# Fitting a nanobody to a Leptospira E1-E2 ATPase domain

How do you cover exposed leucine, isoleucine and methionine side chains when charged groups and backbone amides lie right beside them? Burying the nonpolar surface pays, but polar atoms stripped of water need new partners. That was the problem for a nanobody facing the strands and loops of an E1-E2 ATPase domain protein from Leptospira interrogans. Nothing was measured in a lab: the structures were computed, and every outcome was called from those predictions.

Target sequence, possibly a single domain: MNAVRKLLAMVQIRVSVMRNSSIREIPSEEVVPGDILKLSAGDMIPADCILLESKDLFVNEATLTGETFPIEKFIETISKNSSLSQRTNSLWMGTHVVSGEAIALVIQTGKKQNLEKYPKD

Starting nanobody: QVQLQESGGGLVQAGGSLRLSCAASGSTSNIQSMGWYRQAPGKQRELVAHSTGDDYLYYADSVKGRFTISRDNAKNTVYLQMNSLKPEDTAVYYCNAYDIDAPPGEFGYWGQGTQVTVSS

Backbone model:
């Protein structure tokens, strides 16, 4: 392994997960469905998630929608047929937290997370 | 179509204990994630504890060391053992569940709630 490859491995994106009631920091590619994430400002969202709790949470979804302004995310009284509900309690792989904090449940991830599976506006 | 039914709430003195139960019925084979929320009058609903299995447990800081979530998968039931109860724990406690294979934004399942009242 040359020095460049070794350096690139050192910049691996990491994420805080809750396991056995403890916070662990793991590489983002090691996240699996069922993990509970603790997210805060600046964090990259490593997988598609359902929001379990939020505190003043704003997310930039430009990598998905092209829209550069932050979107507020929160848990609301939920209707299965509400597209607004779907948008507010869903976190998407490849987007990032602008501000606030979240507890999120990782759902099915990987190449199956294309836009066709999780419809947008 | 999953129905969740909470039980075990009631009135208890501060320092006492209660055990909440939530039984899932219906199409339960897809339920892999269950947890507890609570809501006090005039306050936002807050997450108390959540479990996706024996190894993936979350507790709110306000309940760590006092509350224990556990599951009996054979009965499709989740429990919340609440010890060292404080008046601040007074709330309606809601069970919820998610199918973690479902698309993001899908509505989770919720119970009707059970009242817990902790008197000083």
């Amino acid at each position: 392994m040359n020095a460049v490859r070794k350096l690139l491995a050192m910049v691996q994106i990491r994420v805080s997960v809750m396991r056995n009631s403890s916070i662990r920091e793991i590489p983002s590619e090691e996240v699996v469905p069922g993990d509970i994430l603790k997210l805060s400002a600046g964090d990259m969202i490593p997988a598609d998630c359902i929001l379990l709790e939020s505190k003043d949470l704003f997310v930039n979804e430009a990598t998905l929608t092209g829209e550069t302004f932050p979107i507020e995310k929160f848990i609301e009284t939920i209707s299965k047929n509400s597209s607004l509900s779907q948008r507010t309690n869903s976190l998407w792989m490849g987007t990032h937290v602008v501000s606030g904090e979240a507890i999120a449940l990782v759902i099915q991830t990987g190449k199956k997370q294309n836009l066709e599976k999780y419809p947008k506006d | 179509q999953v129905q969740l039914q909470e039980s075990g709430g009631g009135l208890v003195q501060a320092g006492g204990s209660l055990r909440l139960s939530c039984a899932a019925s219906g199409s339960t084979s897809n339920i892999q994630s269950m947890g507890w929320y609570r809501q006090a009058p005039g306050k936002q609903r807050e997450l108390v504890a959540h479990s996706t299995g024996d190894d993936y447990l979350y507790y709110a800081d306000s309940v760590k060391g006092r509350f224990t979530i556990s599951r009996d998968n054979a009965k499709n039931t989740v429990y919340l053992q609440m010890n060292s109860l404080k008046p601040e724990d007074t709330a309606v406690y809601y069970c919820n569940a998610y199918d973690i294979d479902a698309p993001p934004g899908e509505f989770g399942y919720w119970g009707q709630g059970t009242q817990v009242t902790v008197s000083s």

Numbering runs sequentially along each chain, not by an antibody scheme. Initially, the nanobody's Tyr37, Leu47 and His50 surrounded target Leu52, CDR2 lay along the target's Met18 to Asn20 and Gly34 to Ile36 stretches, and CDR3 reached target Ile50, Leu105 and Ile107. Each round made nanobody swaps in the running best and was compared with it.

## Round 1: serine in place of Asp101, proline in place of Phe107

This CDR3 pair was predicted to be beneficial and became the running best. Phe107 had rested against target Lys80, whereas the proline met target Gln86. Position 101 had no lasting contact with either side chain. Proline may have stiffened the loop, but the effect of losing Asp101's charge could not be separated from that.

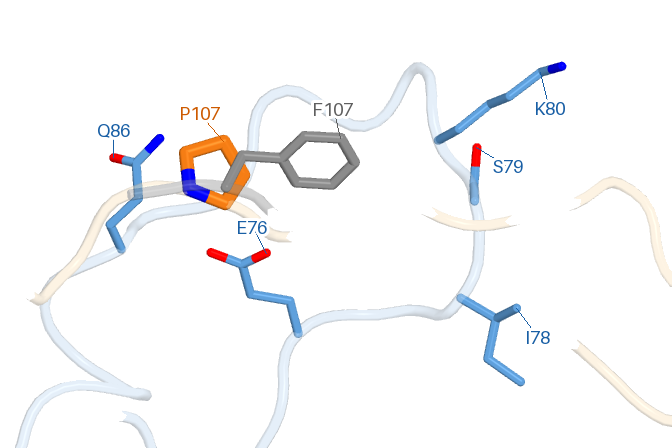
Proline in place of Phe107 near target Lys80 and Gln86, with the old side chain gray, the new one orange and target residues blue. Each close-up shows one of several predicted models, with close polar atoms joined by dashes; the discussion ignores those that don't recur across predictions.

## Round 2: valine in place of Asp55, glutamine in place of Tyr58, leucine in place of Ile100

These swaps were predicted to be severely deleterious and were dropped. Asp55 had shared a backbone hydrogen bond with target Asn20, Ile100 had touched target Ile107, and Tyr58 had covered target Met18, Ile36 and Ile103. The variant could not be placed reliably. Putting a polar amide over that nonpolar cluster was a plausible culprit.

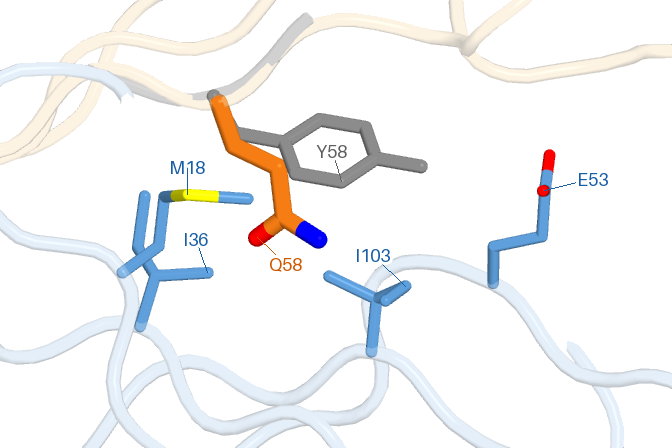
Glutamine in place of Tyr58, overlaid on the earlier pose beside target Met18, Ile36 and Ile103.

## Round 3: glutamate in place of Ser33, methionine in place of Leu57, glycine in place of Tyr59

The combination was predicted to be highly damaging and was discarded. Ser33 had grazed target Leu105, Leu57 had brushed target Met18 and Ser21, and Tyr59 had leaned on that serine. With no trustworthy pose afterwards, explanations were speculative: a carboxylate beside leucine could be costly, and glycine could loosen CDR2.

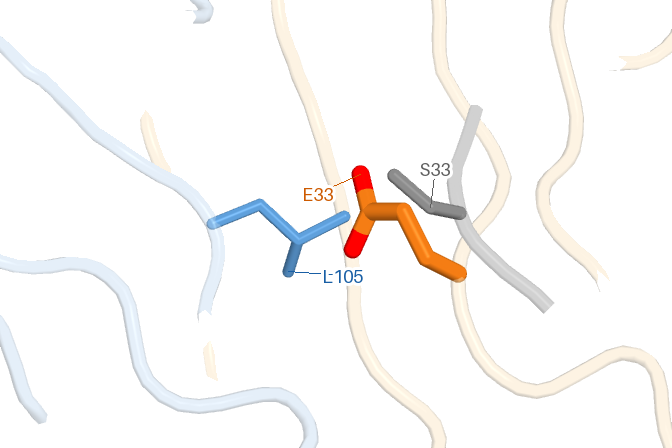
Glutamate in place of Ser33 beside target Leu105.

## Round 4: tryptophan in place of Tyr58, serine in place of Ile100

This pair was predicted to be strongly deleterious, so the running best stood. Tryptophan still covered target Met18, Ile36 and Ile103, while serine gave up Ile100's contact with target Ile107. Either the lost packing or a poorer fit of the larger ring could have contributed.

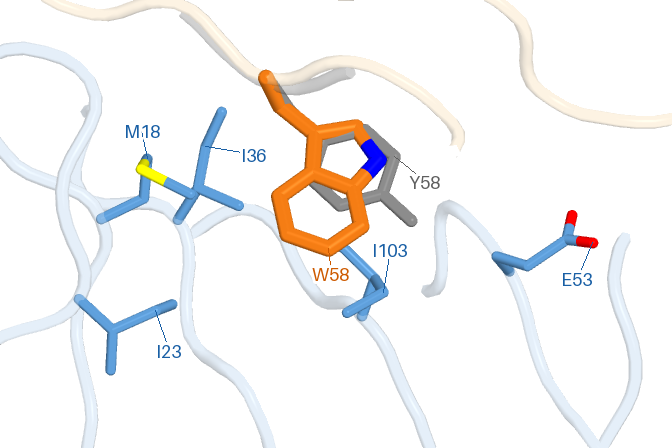
Tryptophan in place of Tyr58 among target Met18, Ile36 and Ile103.

## Round 5: tyrosine in place of Ile100, histidine in place of Glu106, tyrosine in place of Pro107

The trio was predicted to be neutral and was not kept. Tyr100 held target Ile107 and added target Pro33 and Gly34. Tyr107 met target Gln86 as proline had, and position 106 remained marginal. Meanwhile, the nanobody's Pro104 lost target Asp48 and Ile107, perhaps cancelling any gain.

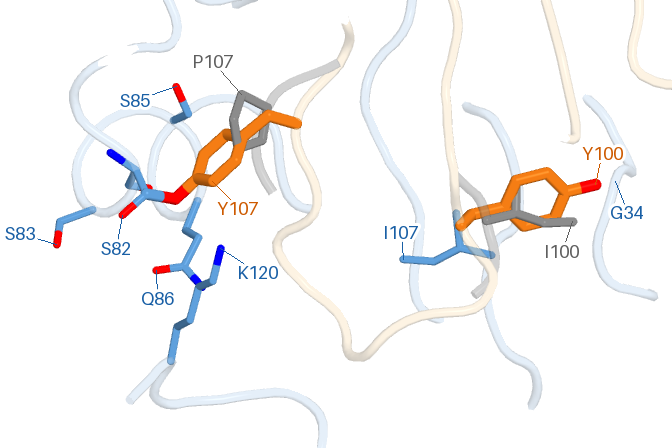
Tyrosines in place of Ile100 and Pro107, with target Gly34, Gln86 and Ile107.

## Round 6: isoleucine in place of Tyr98, arginine in place of Ile100, isoleucine in place of Pro104

Together these were predicted to be advantageous, giving a new running best. Ile104 kept proline's contacts with target Asp48, Trp92 and Ile107 and extended to target Ile50 and Ser90. It also made a backbone hydrogen bond with target Arg87. Ile98 retained target Ile50 and Leu105 but released Leu52, and Arg100 only skimmed target Ile107. Fuller packing at 104 was a reasonable explanation, though no swap was isolated.

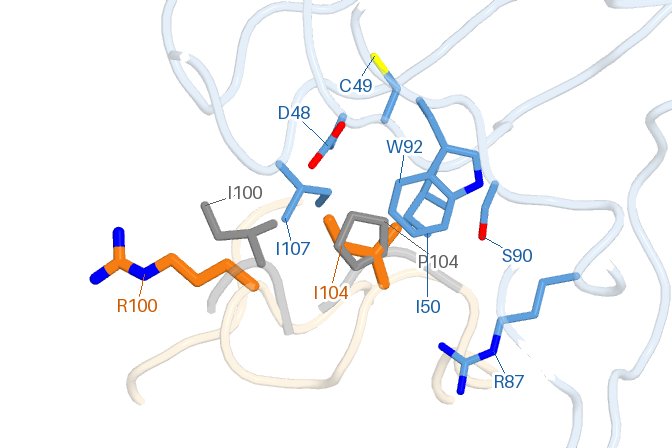
Isoleucine in place of Pro104 and arginine in place of Ile100, with target Ile50, Trp92 and Ile107.

## Round 7: tyrosine in place of Gln32, lysine in place of Tyr58, glycine in place of Ile104

The set was predicted to be severely damaging and was abandoned. Lys58 left the nonpolar cluster for a salt bridge with target Glu53, and Gly104 kept only a faint touch on target Trp92. The pose moved, costing the nanobody's Leu47 its contacts with target Leu52 and Glu53. Apparently neither the salt bridge nor Tyr32's added packing around target Pro33 could compensate.

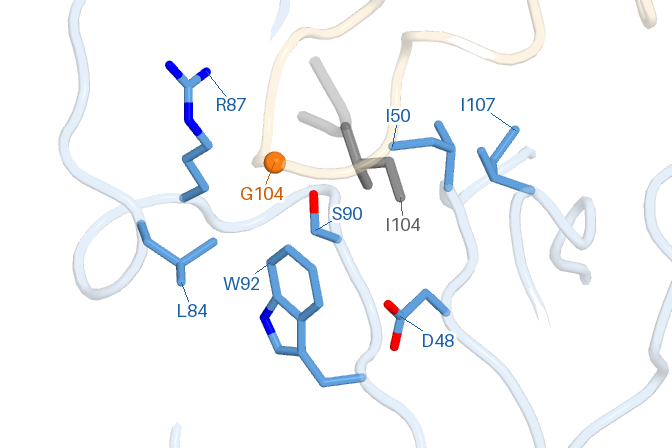
Glycine in place of Ile104 near target Ile50, Trp92 and Ile107.

## Round 8: glutamate in place of Ser33, leucine in place of Ile104

These swaps were predicted to be deleterious by a wide margin and were left behind. Leucine kept most of isoleucine's partners but lost target Ser90 and Arg87. Glu33 sat against target Leu105, as serine had. The nanobody shifted, breaking the hydrogen bonds from Thr52 to target Gly34 and from Asp55 to target Asn20. As in round 3, charge beside Leu105 was a suspect.

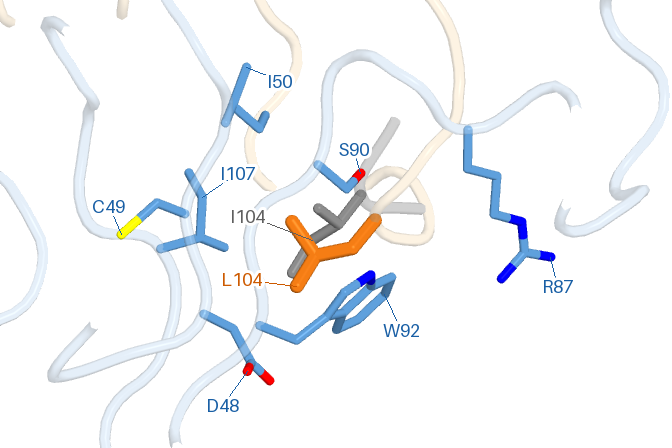
Leucine in place of Ile104 near target Ile50, Ser90 and Trp92.

## Round 9: glutamate in place of Asp55, asparagine in place of Ile104

This pair was predicted to be tolerated, leaving the running best unchanged. Glu55 preserved the backbone bond to target Asn20. Asn104 merely grazed target Trp92, but in a shifted pose the nanobody's Ala102 reached target Ile50, Pro103 reached Trp92, and Gln32 bonded to the backbone of target Val106. Neighbors seemed able to take over isoleucine's job.

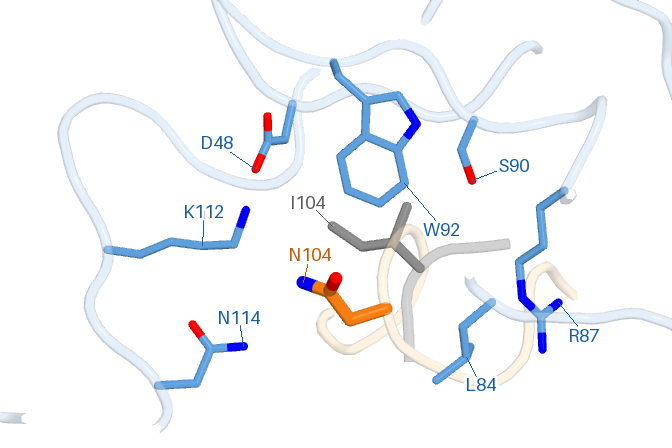
Asparagine in place of Ile104 near target Asp48, Ser90 and Trp92.

## Round 10: arginine in place of Thr52, asparagine in place of Tyr56, valine in place of Ile104

The variant was predicted to be heavily damaging and went no further. Arg52 lost threonine's hydrogen bond to the backbone of target Gly34. Asn56 supplied one instead but gave up tyrosine's packing on target Asp35. The shorter Val104 missed target Ile50, Ser90 and Arg87, and the nanobody's Ser33 left target Leu105. Several losses may have added up.

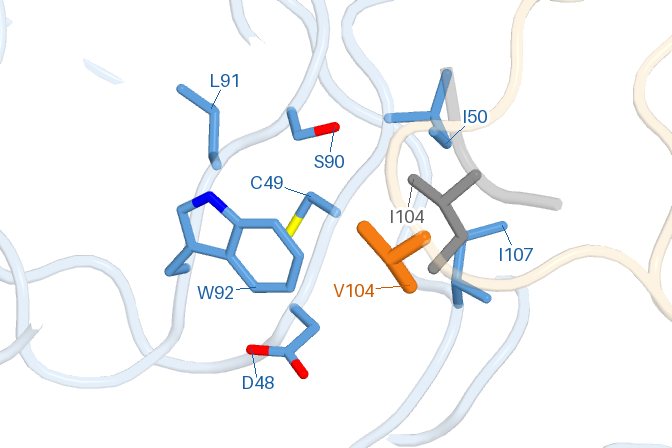
Valine in place of Ile104 near target Asp48, Trp92 and Ile107.

## Round 11: isoleucine in place of Gln32, valine in place of Tyr59

Both swaps were carried forward, as the pair was predicted to be beneficial. Gln32 had only brushed the target around Pro33 and Gly34, whereas isoleucine settled against Gly34, whose lack of a side chain permits close approach. The nanobody's Asp55 also gained packing on target Asn20. Position 59 had no persistent contact before or after, so its share was unclear.

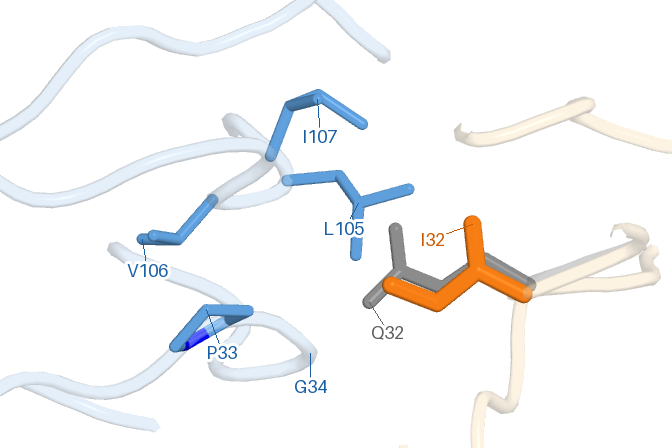
Isoleucine in place of Gln32 near target Pro33, Gly34 and Leu105.

## Round 12: alanine in place of Asp54, tryptophan in place of Tyr58

This pair was predicted to be deleterious and was set aside. Position 54 stayed out of steady contact. Tryptophan kept tyrosine's partners and added target Ile23 and Lys38, so the contacts did not explain the decline. Together with round 4, this suggested that a larger ring was no better a fit.

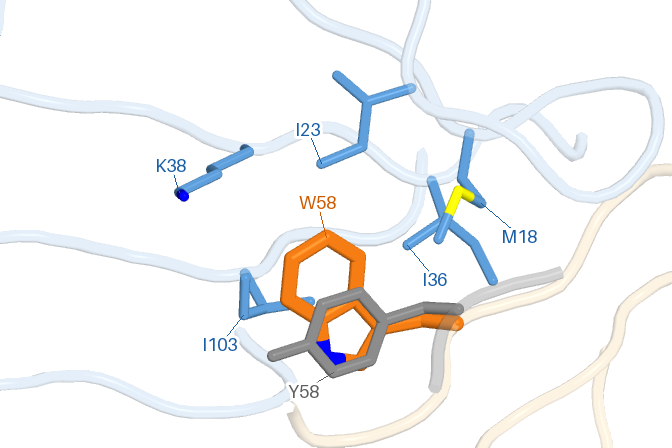
Tryptophan in place of Tyr58 with target Met18, Ile23, Ile36, Lys38 and Ile103.

## Round 13: arginine in place of Thr52, asparagine in place of Tyr58

The swaps were predicted to be very damaging and were not retained. Arg52 kept the bond to target Gly34 and formed a salt bridge with target Asp35, but approached the like-charged target Arg19. Asn58 lost hold of the nonpolar cluster, and the nanobody's Asp55 rearranged its bonds around target Asn20. Repulsion and lost packing could both have mattered.

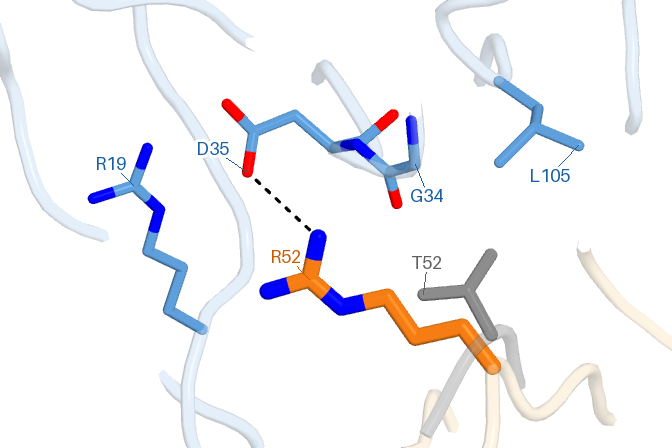
Arginine in place of Thr52 near target Arg19, Gly34 and Asp35.

## Round 14: methionine in place of Tyr56, valine in place of Arg100

These were predicted to be neutral, and the running best stayed. Met56 kept target Asp35 and traded Arg19 and Pro119 for Gly34. Val100, like arginine, made only glancing contact. Elsewhere, the nanobody's Ile98 lost target Ile50 and Gly105 lost its bond to target Asn89, while Trp110 gained target Ile78. Neither swapped side chain appeared essential.

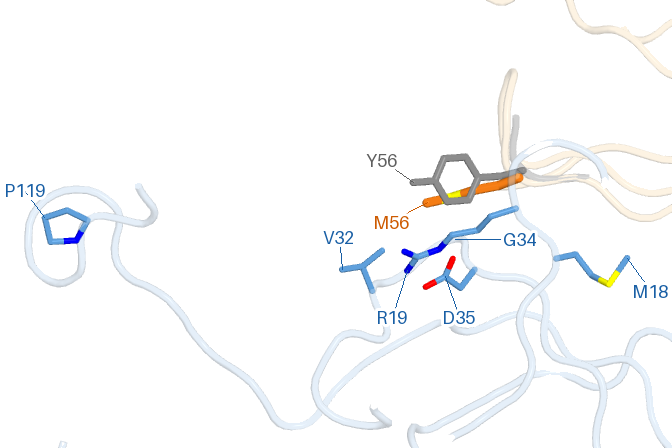
Methionine in place of Tyr56 near target Arg19, Gly34, Asp35 and Pro119.

## Round 15: glycine in place of Asp55, threonine in place of Leu57

This pair was predicted to be damaging and was dropped. Thr57 exchanged leucine's packing on target Ser21 for a hydrogen bond, but Gly55 lost the backbone bond to target Asn20. The nanobody's Thr52 also lost its bond to target Gly34. Glycine's flexibility may have unsettled the turn supporting both bonds.

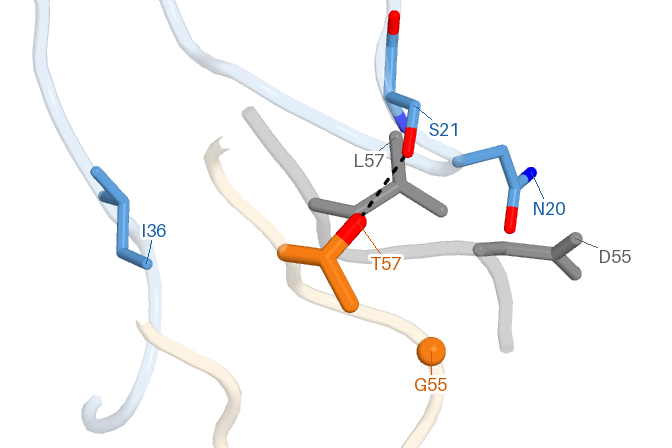
Threonine in place of Leu57 and glycine in place of Asp55, near target Asn20 and Ser21.

## What this target wants from a binder

The overall best came from round 11 and also carried the swaps of rounds 1 and 6. Its predicted interface was confident and far better than the starting one.

Final nanobody: QVQLQESGGGLVQAGGSLRLSCAASGSTSNIISMGWYRQAPGKQRELVAHSTGDDYLYVADSVKGRFTISRDNAKNTVYLQMNSLKPEDTAVYYCNAIDRSAPIGEPGYWGQGTQVTVSS

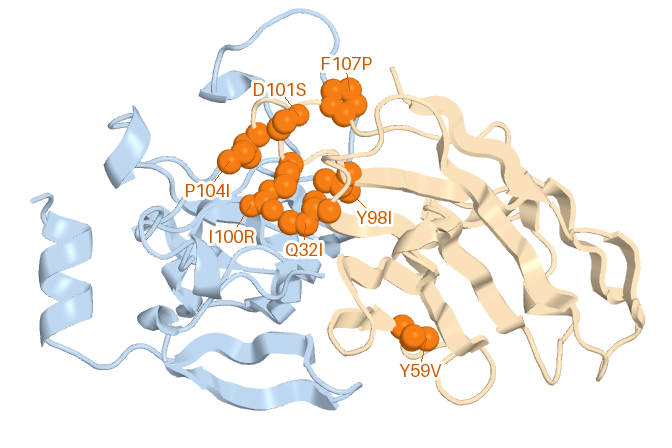
The final complex, target pale blue and nanobody pale orange, with side chains that differ from the start as orange spheres.

Swaps always came in groups, so preferences at single positions remain inferences. The predictions favored tyrosine at nanobody position 58, over target Met18, Ile36 and Ile103; every variant replacing it fared worse. They also favored small Ser33 beside target Leu105, Thr52 and Ile32 against target Gly34, and aspartate or glutamate at 55 with its backbone bonded to target Asn20. The nanobody's Tyr37, Leu47 and His50 held target Leu52 in the best design but were never varied.

In CDR3, the favored design placed Ile98 on target Ile50 and Leu105, and Ile104 on target Trp92 and Ile107. Asparagine at 104 was tolerated with a shifted pose, while glycine, leucine and valine appeared only in much poorer variants. Positions 56 and 100 looked more permissive.

The predictions argued against glutamate at 33, arginine at 52, glycine or valine at 55, and giving up nonpolar packing at 58 for a salt bridge.